# Editing a minibinder against a Chloroflexota sigma factor

The surface this binder covers is a mostly helical patch of an RNA polymerase sigma factor from a Chloroflexota bacterium, where nonpolar side chains lie among charged ones. The binder is a helical miniprotein of 80 residues.

Target sequence: MNEIDLLSRARQGDRHAFEEVLRPVIQPAFRLALAMLGERGAAEDAVQEMALKGWRHRHRIRPELGTARPWFLAIVANECRMARRERWWSVLRFPEPAERAAQGRHDVATGIDLRRQIERLPYNDRLLIHLYFVLDLPASETAQVLGIRVGAVKSRLHRVTRRLRSELLAAEVTT

Starting binder sequence: MTKEELEKLLEKLKKNIDSDPETQDKVAKAIFKAFYEFWQSGSDKDLQNILGILFFLFYHKGPSEEIEKAIKELEEYLKQ

Predicted starting complex, target first:
């Protein structure tokens, strides 16, 4: 069975075909959700909601594209977007002032952690980095997940990575 | 990611210092993937920094001399 036939059957309500279309997306979707939400339980919930919404809206599957991966990833990315506002609540529930006060906080001139800088990016920029570099999606699929033009993906990638590079190099120079 | 996988990455870096842009893009993705896996495990900051520098050099087409220096840093790190 080729991918177009499988996608067409899934679109039409064949549950077995839908499960076959969904299966290879589960792990990438979980990796993305974990990266965006930072908590395993929340990531599992987002992936479960992706599966449920994917089934409910299966008529939107486009078999001619040969994959539903970017379509599913767009669903889970939206679930993560809606869930991210709970970060403020998490801080109140698990206060860690001693950990922040105990480390010698370094000025912007020292010890800038690329990891921390990626985590501080706006949501869509963080999503872009993970889709393209971590999940290794081609620019065309990344654009589809984000709902933007392919050319905009590459220009945004360059802008974001240049900013991250500048912050890393600035820390090296001033120390 | 295992030490063996990092050594395979190192060989890929050495082969592709002056490769075409499409190949360098694939190499940059491989570097970022390695960086991200060590970030998730909470491992050594020195390794994360070396991989981050290599990522920026490959993705932004940095000078071959700087790429070679960063490759040597990774190579020396892996010997320890």
């Amino acid at each position: 069975m080729n991918e177009i036939d499988l996608l067409s059957r899934a679109r039409q309500g064949d549950r077995h075909a839908f499960e076959e279309v969904l299966r290879p997306v589960i792990q990438p979707a979980f990796r993305l959700a974990l990266a965006m939400l930072g908590e395993r339980g929340a990531a599992e919930d987002a992936v479960q909601e992706m599966a449920l919404k994917g089934w409910r809206h299966r008529h939107r599957i486009r078999p001619e594209l040969g994959t539903a991966r970017p379509w599913f990833l767009a669903i889970v990315a939206n679930e993560c977007r809606m869930a991210r506002r709970e970060r403020w609540w998490s801080v109140l529930r698990f206060p860690e002032p001693a950990e922040r006060a105990a480390q010698g906080r370094h000025d912007v001139a020292t010890g800038i952690d690329l990891r921390r800088q990626i985590e501080r990016l706006p949501y869509n920029d963080r999503l872009l980095i993970h889709l393209y570099f971590v999940l290794d999606l081609p620019a065309s699929e990344t654009a589809q997940v984000l709902g933007i033009r392919v050319g905009a993906v590459k220009s945004r990638l360059h802008r974001v990575t240049r900013r991250l590079r500048s912050e890393l190099l600035a820390a090296e120079v001033t120390t | 990611m295992t030490k063996e996988e990092l050594e395979k990455l190192l060989e890929k870096l050495k082969k592709n210092i002056d490769s075409d842009p499409e190949t360098q893009d694939k190499v940059a993705k491989a570097i970022f993937k390695a960086f991200y896996e060590f970030w998730q495990s909470g491992s050594d900051k020195d390794l994360q920094n070396i991989l981050g520098i290599l990522f920026f050099l490959f993705y932004h087409k940095g000078p071959s001399e700087e790429i070679e220096k960063a490759i040597k840093e990774l190579e020396e790190y892996l010997k320890q």

Every structure and outcome here is computed, and none has been confirmed by experiment. Each variant is made from, and compared with, the parent sequence, meaning the best design so far. Edits always refer to binder residues.

## F55W

Problem: F55, on the binder's third helix, rests against target F133 and T161. Is it correct to say that F55W outperforms the parent sequence?

Solution: No, predicted performance is on par. Tryptophan keeps both contacts and reaches target L114 and L164, while binder F56 loses L164. The larger ring may mostly redistribute the packing. F55 stays.

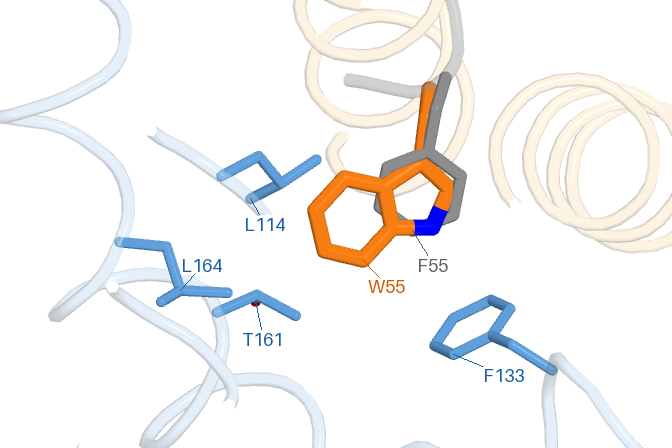
F55W beside target L114, F133, T161 and L164, with the old side chain gray, the new one orange and target residues blue. The close-ups each come from a single predicted structure, whose polar contacts are dashed; the discussion ignores those that don't recur across predictions.

## W39T

Problem: W39, on the binder's second helix, lies across target R115, I118 and E119. Does W39T render the binder less effective?

Solution: No, it is predicted to be about equally effective. Threonine only grazes target R115, and the contacts do not explain why losing the ring costs so little. W39 stays.

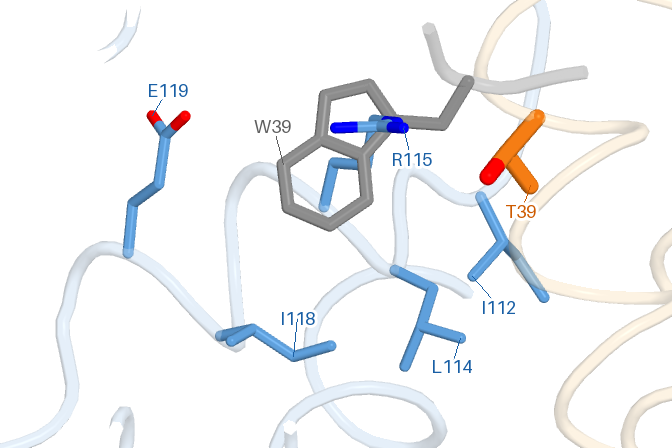
W39T near target R115, I118 and E119.

## K45N

Problem: K45, on the third helix, has no lasting contact with the target. Could K45N cost the binder some of its grip?

Solution: No, the modelled grip stays much as before. Asparagine finds no steady partner either, which probably explains the tie. The edit is not kept.

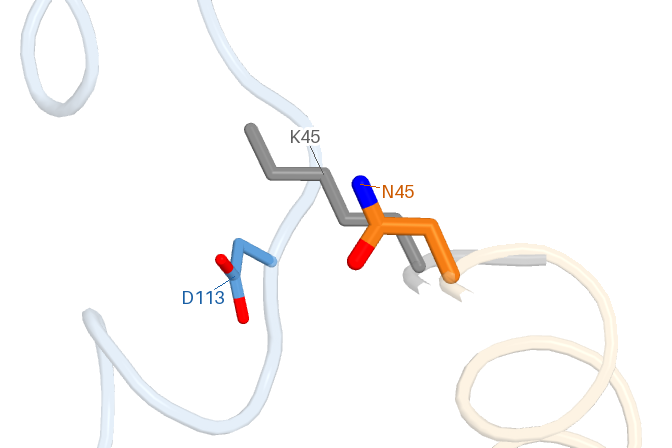
K45N shown with target D113.

## K33A+F55K

Problem: Binder K33, on the second helix, brushes target F133 and V134, while binder F55 meets target F133 and T161. Does K33A+F55K outperform the parent sequence?

Solution: No, it is predicted to underperform badly, and no reliable bound arrangement emerges. Putting a charge into the largely nonpolar surroundings of position 55 is a plausible cause, but neither edit is tested alone. Both are dropped.

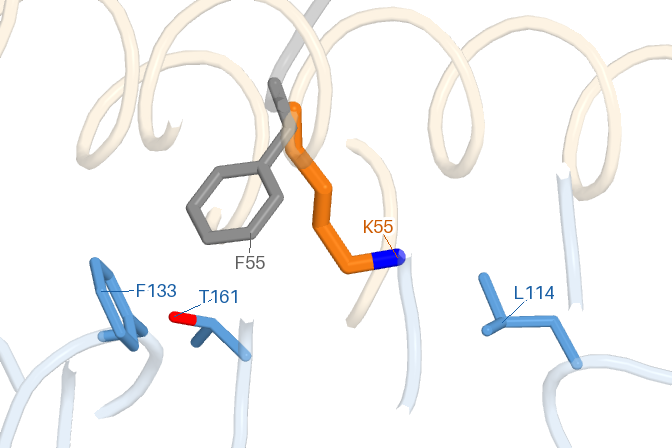
F55K beside target L114, F133 and T161.

## Y36L

Problem: Y36, on the second helix, leans on target H130 and V134. Does Y36L make the binder less effective?

Solution: Yes, predicted binding is weaker. Leucine holds on to target V134 but loses H130, suggesting that it takes the reach of the tyrosine ring to span both. Y36 stays.

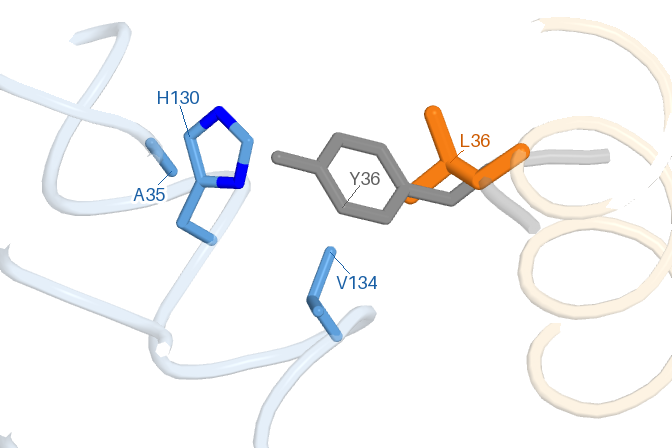
Y36L with target A35, H130 and V134.

## F32N

Problem: F32, on the second helix, nestles among target I118, I129, F133 and V134. Could F32N loosen the binder's grip?

Solution: Yes, the computed grip loosens drastically, and the binder cannot be placed with confidence. Small, polar asparagine is probably unable to fill this greasy site, whose side chains offer its amide no hydrogen bonds. F32 stays.

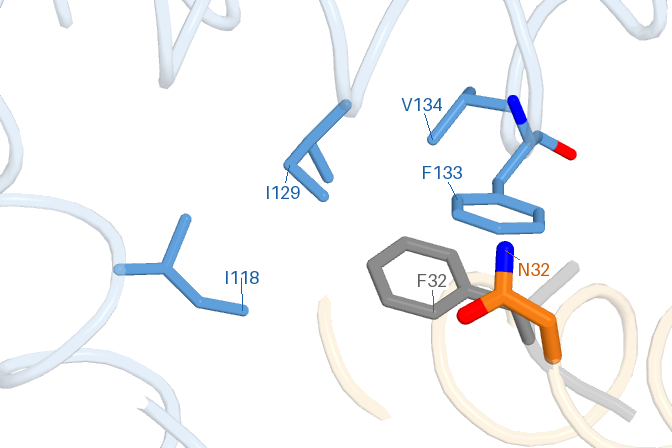
F32N among target I118, I129, F133 and V134.

## K33Q+K45Q

Problem: Binder K33 only skims target F133 and V134, and binder K45 has no steady partner. Is it fair to say that K33Q+K45Q outperforms the parent sequence?

Solution: Yes, it is predicted to bind better and becomes the new parent sequence. Q33 forms a hydrogen bond to the backbone of target F133, and Q45 lightly touches target I112. The new bond may help, as may shedding positive charge, but the two edits' effects cannot be separated.

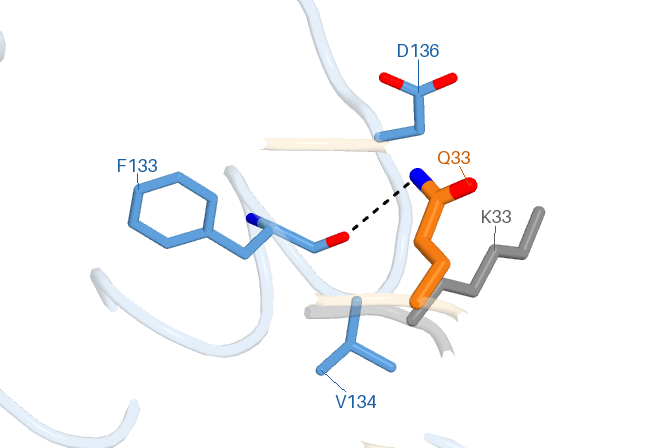
K33Q next to target F133, V134 and D136.

## F35P

Problem: In the new parent sequence, F35 on the second helix presses against target L114 and R115. Does F35P render the binder less effective?

Solution: Yes, far less in the prediction, which yields no trustworthy complex. Proline removes the aromatic ring and lacks the backbone NH that a helix uses for hydrogen bonding, so it may damage both packing and shape. F35 stays.

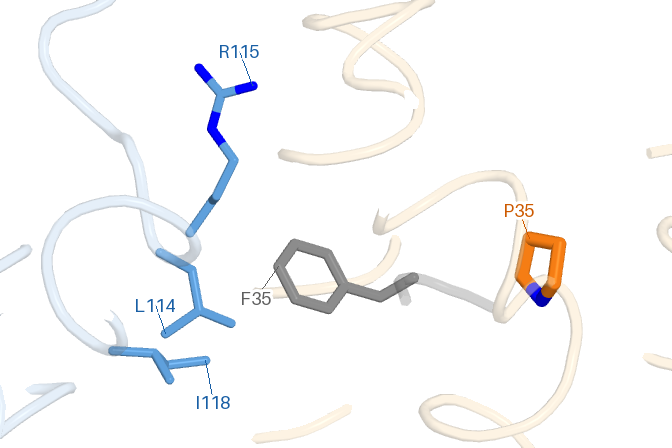
F35P overlaid on the parent sequence's pose, with target L114, R115 and I118.

## F35Y+N49L

Problem: Binder F35 contacts target L114 and R115, and N49, on the binder's third helix, hydrogen-bonds to target T110. Could F35Y+N49L cost some grip?

Solution: Yes, the predicted grip loosens greatly, leaving the binder's placement uncertain. Tyrosine may bury a hydroxyl, and the leucine side chain cannot form hydrogen bonds. Either or both could be responsible, and neither is kept.

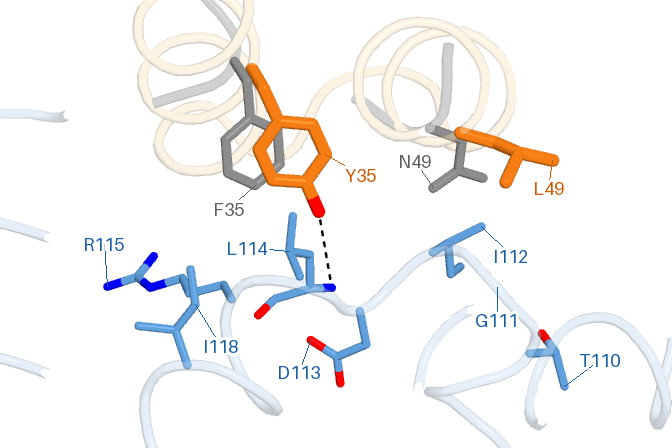
F35Y+N49L along target T110 through R115, with I118.

## D46E

Problem: D46, on the third helix, makes only glancing contact with target T110. Does the D46E variant outperform the parent sequence?

Solution: No, the two are about level in predicted binding. Glutamate keeps the charge and makes no steady contact, so this position seems peripheral. D46 stays.

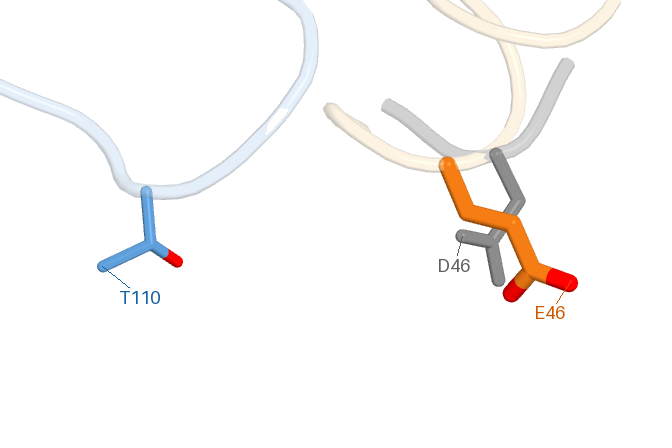
D46E shown with target T110.

## K29Y

Problem: K29, on the second helix, lies along target Y132 and F133, forms a salt bridge with target D136 and hydrogen-bonds to the backbone of target L137. Does K29Y leave the binder less effective?

Solution: Yes, predicted binding is far weaker, with no dependable bound structure. Lysine seems to suit this spot because it pairs a slim nonpolar stem with a positive tip. Tyrosine is bulkier and cannot supply the salt bridge. K29 stays.

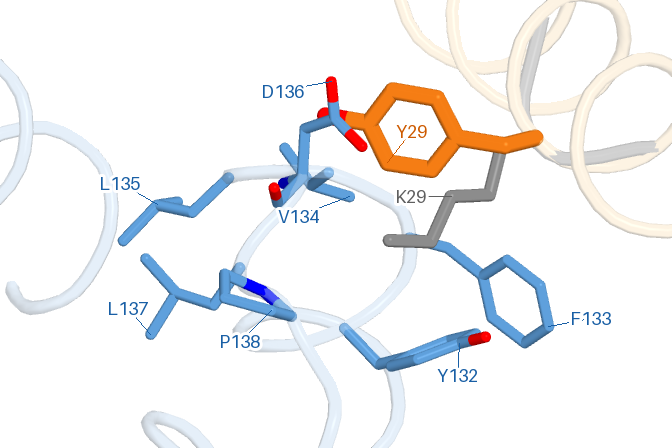
K29Y overlaid on the parent sequence's pose, with target Y132, F133, D136 and L137.

## F32G+H60Y

Problem: Binder F32 sits among target I118, I129, F133 and V134. H60, on the binder's third helix, touches target T161 and R162 and hydrogen-bonds to the former. Could F32G+H60Y weaken the grip?

Solution: Yes, the modelled grip is much looser, and no convincing complex forms. Glycine would leave the nonpolar site empty, which fits the F32N result, but H60Y may contribute too. Both edits are dropped.

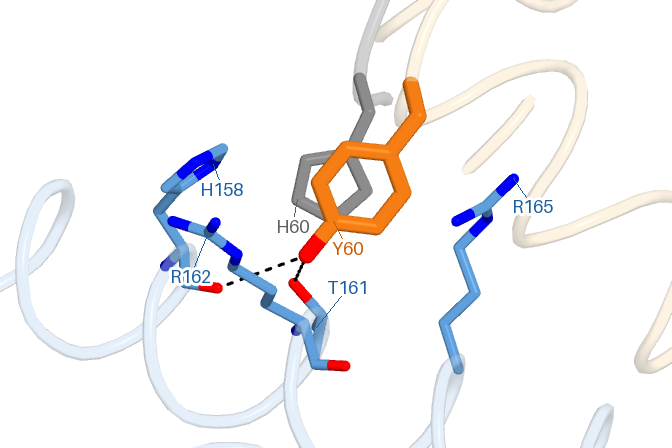
H60Y near target H158, T161, R162 and R165.

## F32L

Problem: F32L puts a smaller nonpolar side chain where the binder's ring meets target I118, I129, F133 and V134. Does this variant outperform the parent sequence?

Solution: No, it is predicted to underperform by a wide margin. Leucine retains only target F133, and binder K29 loses its hydrogen bond to target L137, although binder Q33 gains contact with target V134. Being hydrophobic is apparently not enough here without the ring's size and shape. F32 stays.

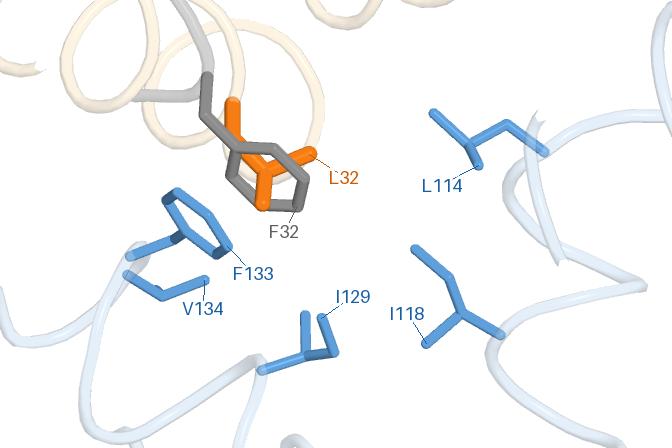
F32L among target L114, I118, I129, F133 and V134.

## W39F

Problem: Binder W39 covers target R115, I118 and E119. Does the smaller ring of W39F make the binder less effective?

Solution: Yes, it is predicted to be less effective. Phenylalanine keeps target R115 and E119 but loses I118. That loss alone is no explanation, since W39T gives up more contact and still ties with the earlier parent sequence. W39 stays.

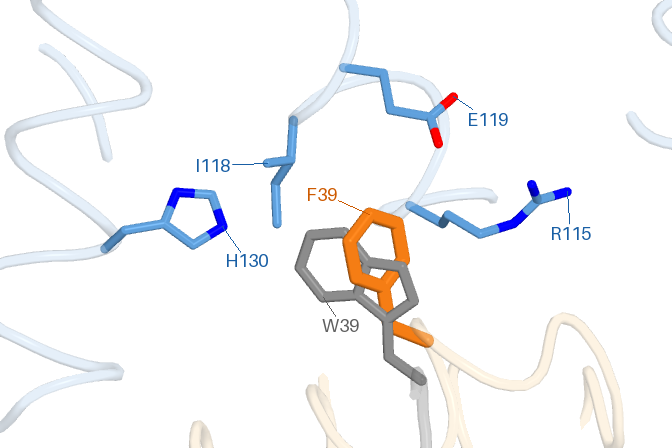
W39F beside target R115, I118, E119 and H130.

## F56L

Problem: F56, on the third helix, sits against target L114, T161, L164, R165 and L168. Could F56L cost the binder some of its grip?

Solution: No, the predicted grip tightens, and this variant becomes the parent sequence. Leucine keeps target T161, L164 and R165 while giving up L114 and L168. Binder H60 gains a hydrogen bond to the backbone of target R162, and binder D25 now packs against target Y132. The smaller side chain may let the binder settle more comfortably.

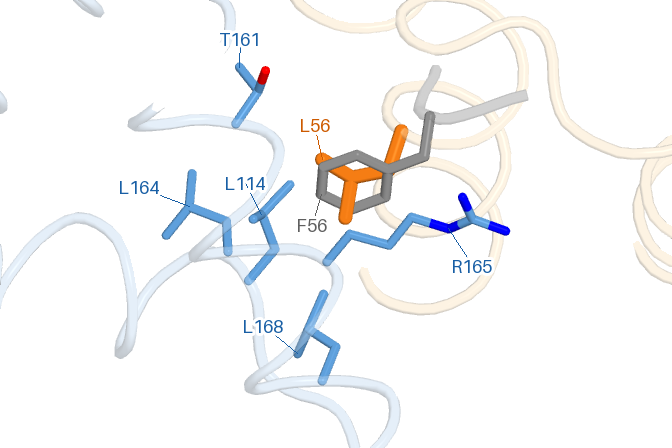
F56L with target L114, T161, L164, R165 and L168.

## F35W+W39N

Problem: Binder F35 touches target L114 and R115, and binder W39 spans target R115, I118 and E119. Is it correct to say that F35W+W39N outperforms the parent sequence?

Solution: No, it is predicted to underperform. W35 adds target I118, N39 keeps only target R115, and binder Y36 loses target H130, though binder D25 gains a salt bridge with target K154. Moving the bulky ring one turn along the helix may disturb its seating, but neither edit can be singled out. Both are dropped.

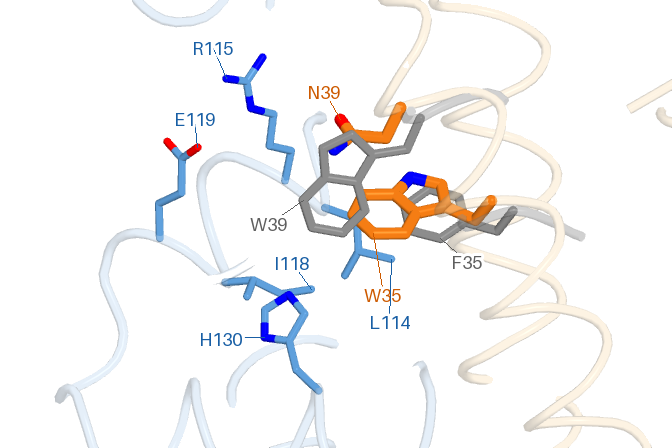
F35W+W39N near target L114, R115, I118, E119 and H130.

## The final design and what this target wants

The best design is K33Q+K45Q+F56L, which is predicted to bind far better than the starting sequence.

Final binder sequence: MTKEELEKLLEKLKKNIDSDPETQDKVAKAIFQAFYEFWQSGSDQDLQNILGILFLLFYHKGPSEEIEKAIKELEEYLKQ

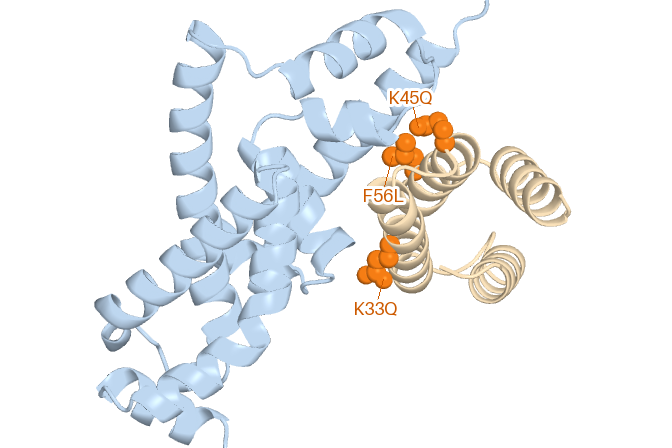
The whole final complex, with the target pale blue, the binder pale orange and the side chains that differ from the start as orange spheres.

The predictions favor a binder whose second and third helices cover the nonpolar surface around target F133. On the second helix, the clearest preferences are phenylalanine at 32, among target I118, I129, F133 and V134, and lysine at 29, paired with target D136. Tyrosine at 36 fares better than leucine, and no variant that replaces F35 matches its parent sequence. Position 39 is less clear, with threonine tolerated in place of tryptophan but phenylalanine disfavored.

On the third helix, the predictions accept either phenylalanine or tryptophan at 55 and prefer leucine to phenylalanine at 56. Binder Y59 and H60 also meet the target around H158 and T161, though neither is edited alone. Glutamines at 33 and 45 are favored as a pair, while the single edits at peripheral positions 45 and 46 change little.

The predictions argue against shrinking F32, even to another nonpolar residue, trading K29 for an uncharged ring, or putting proline at 35. With less certainty, they also warn against a charge at 55.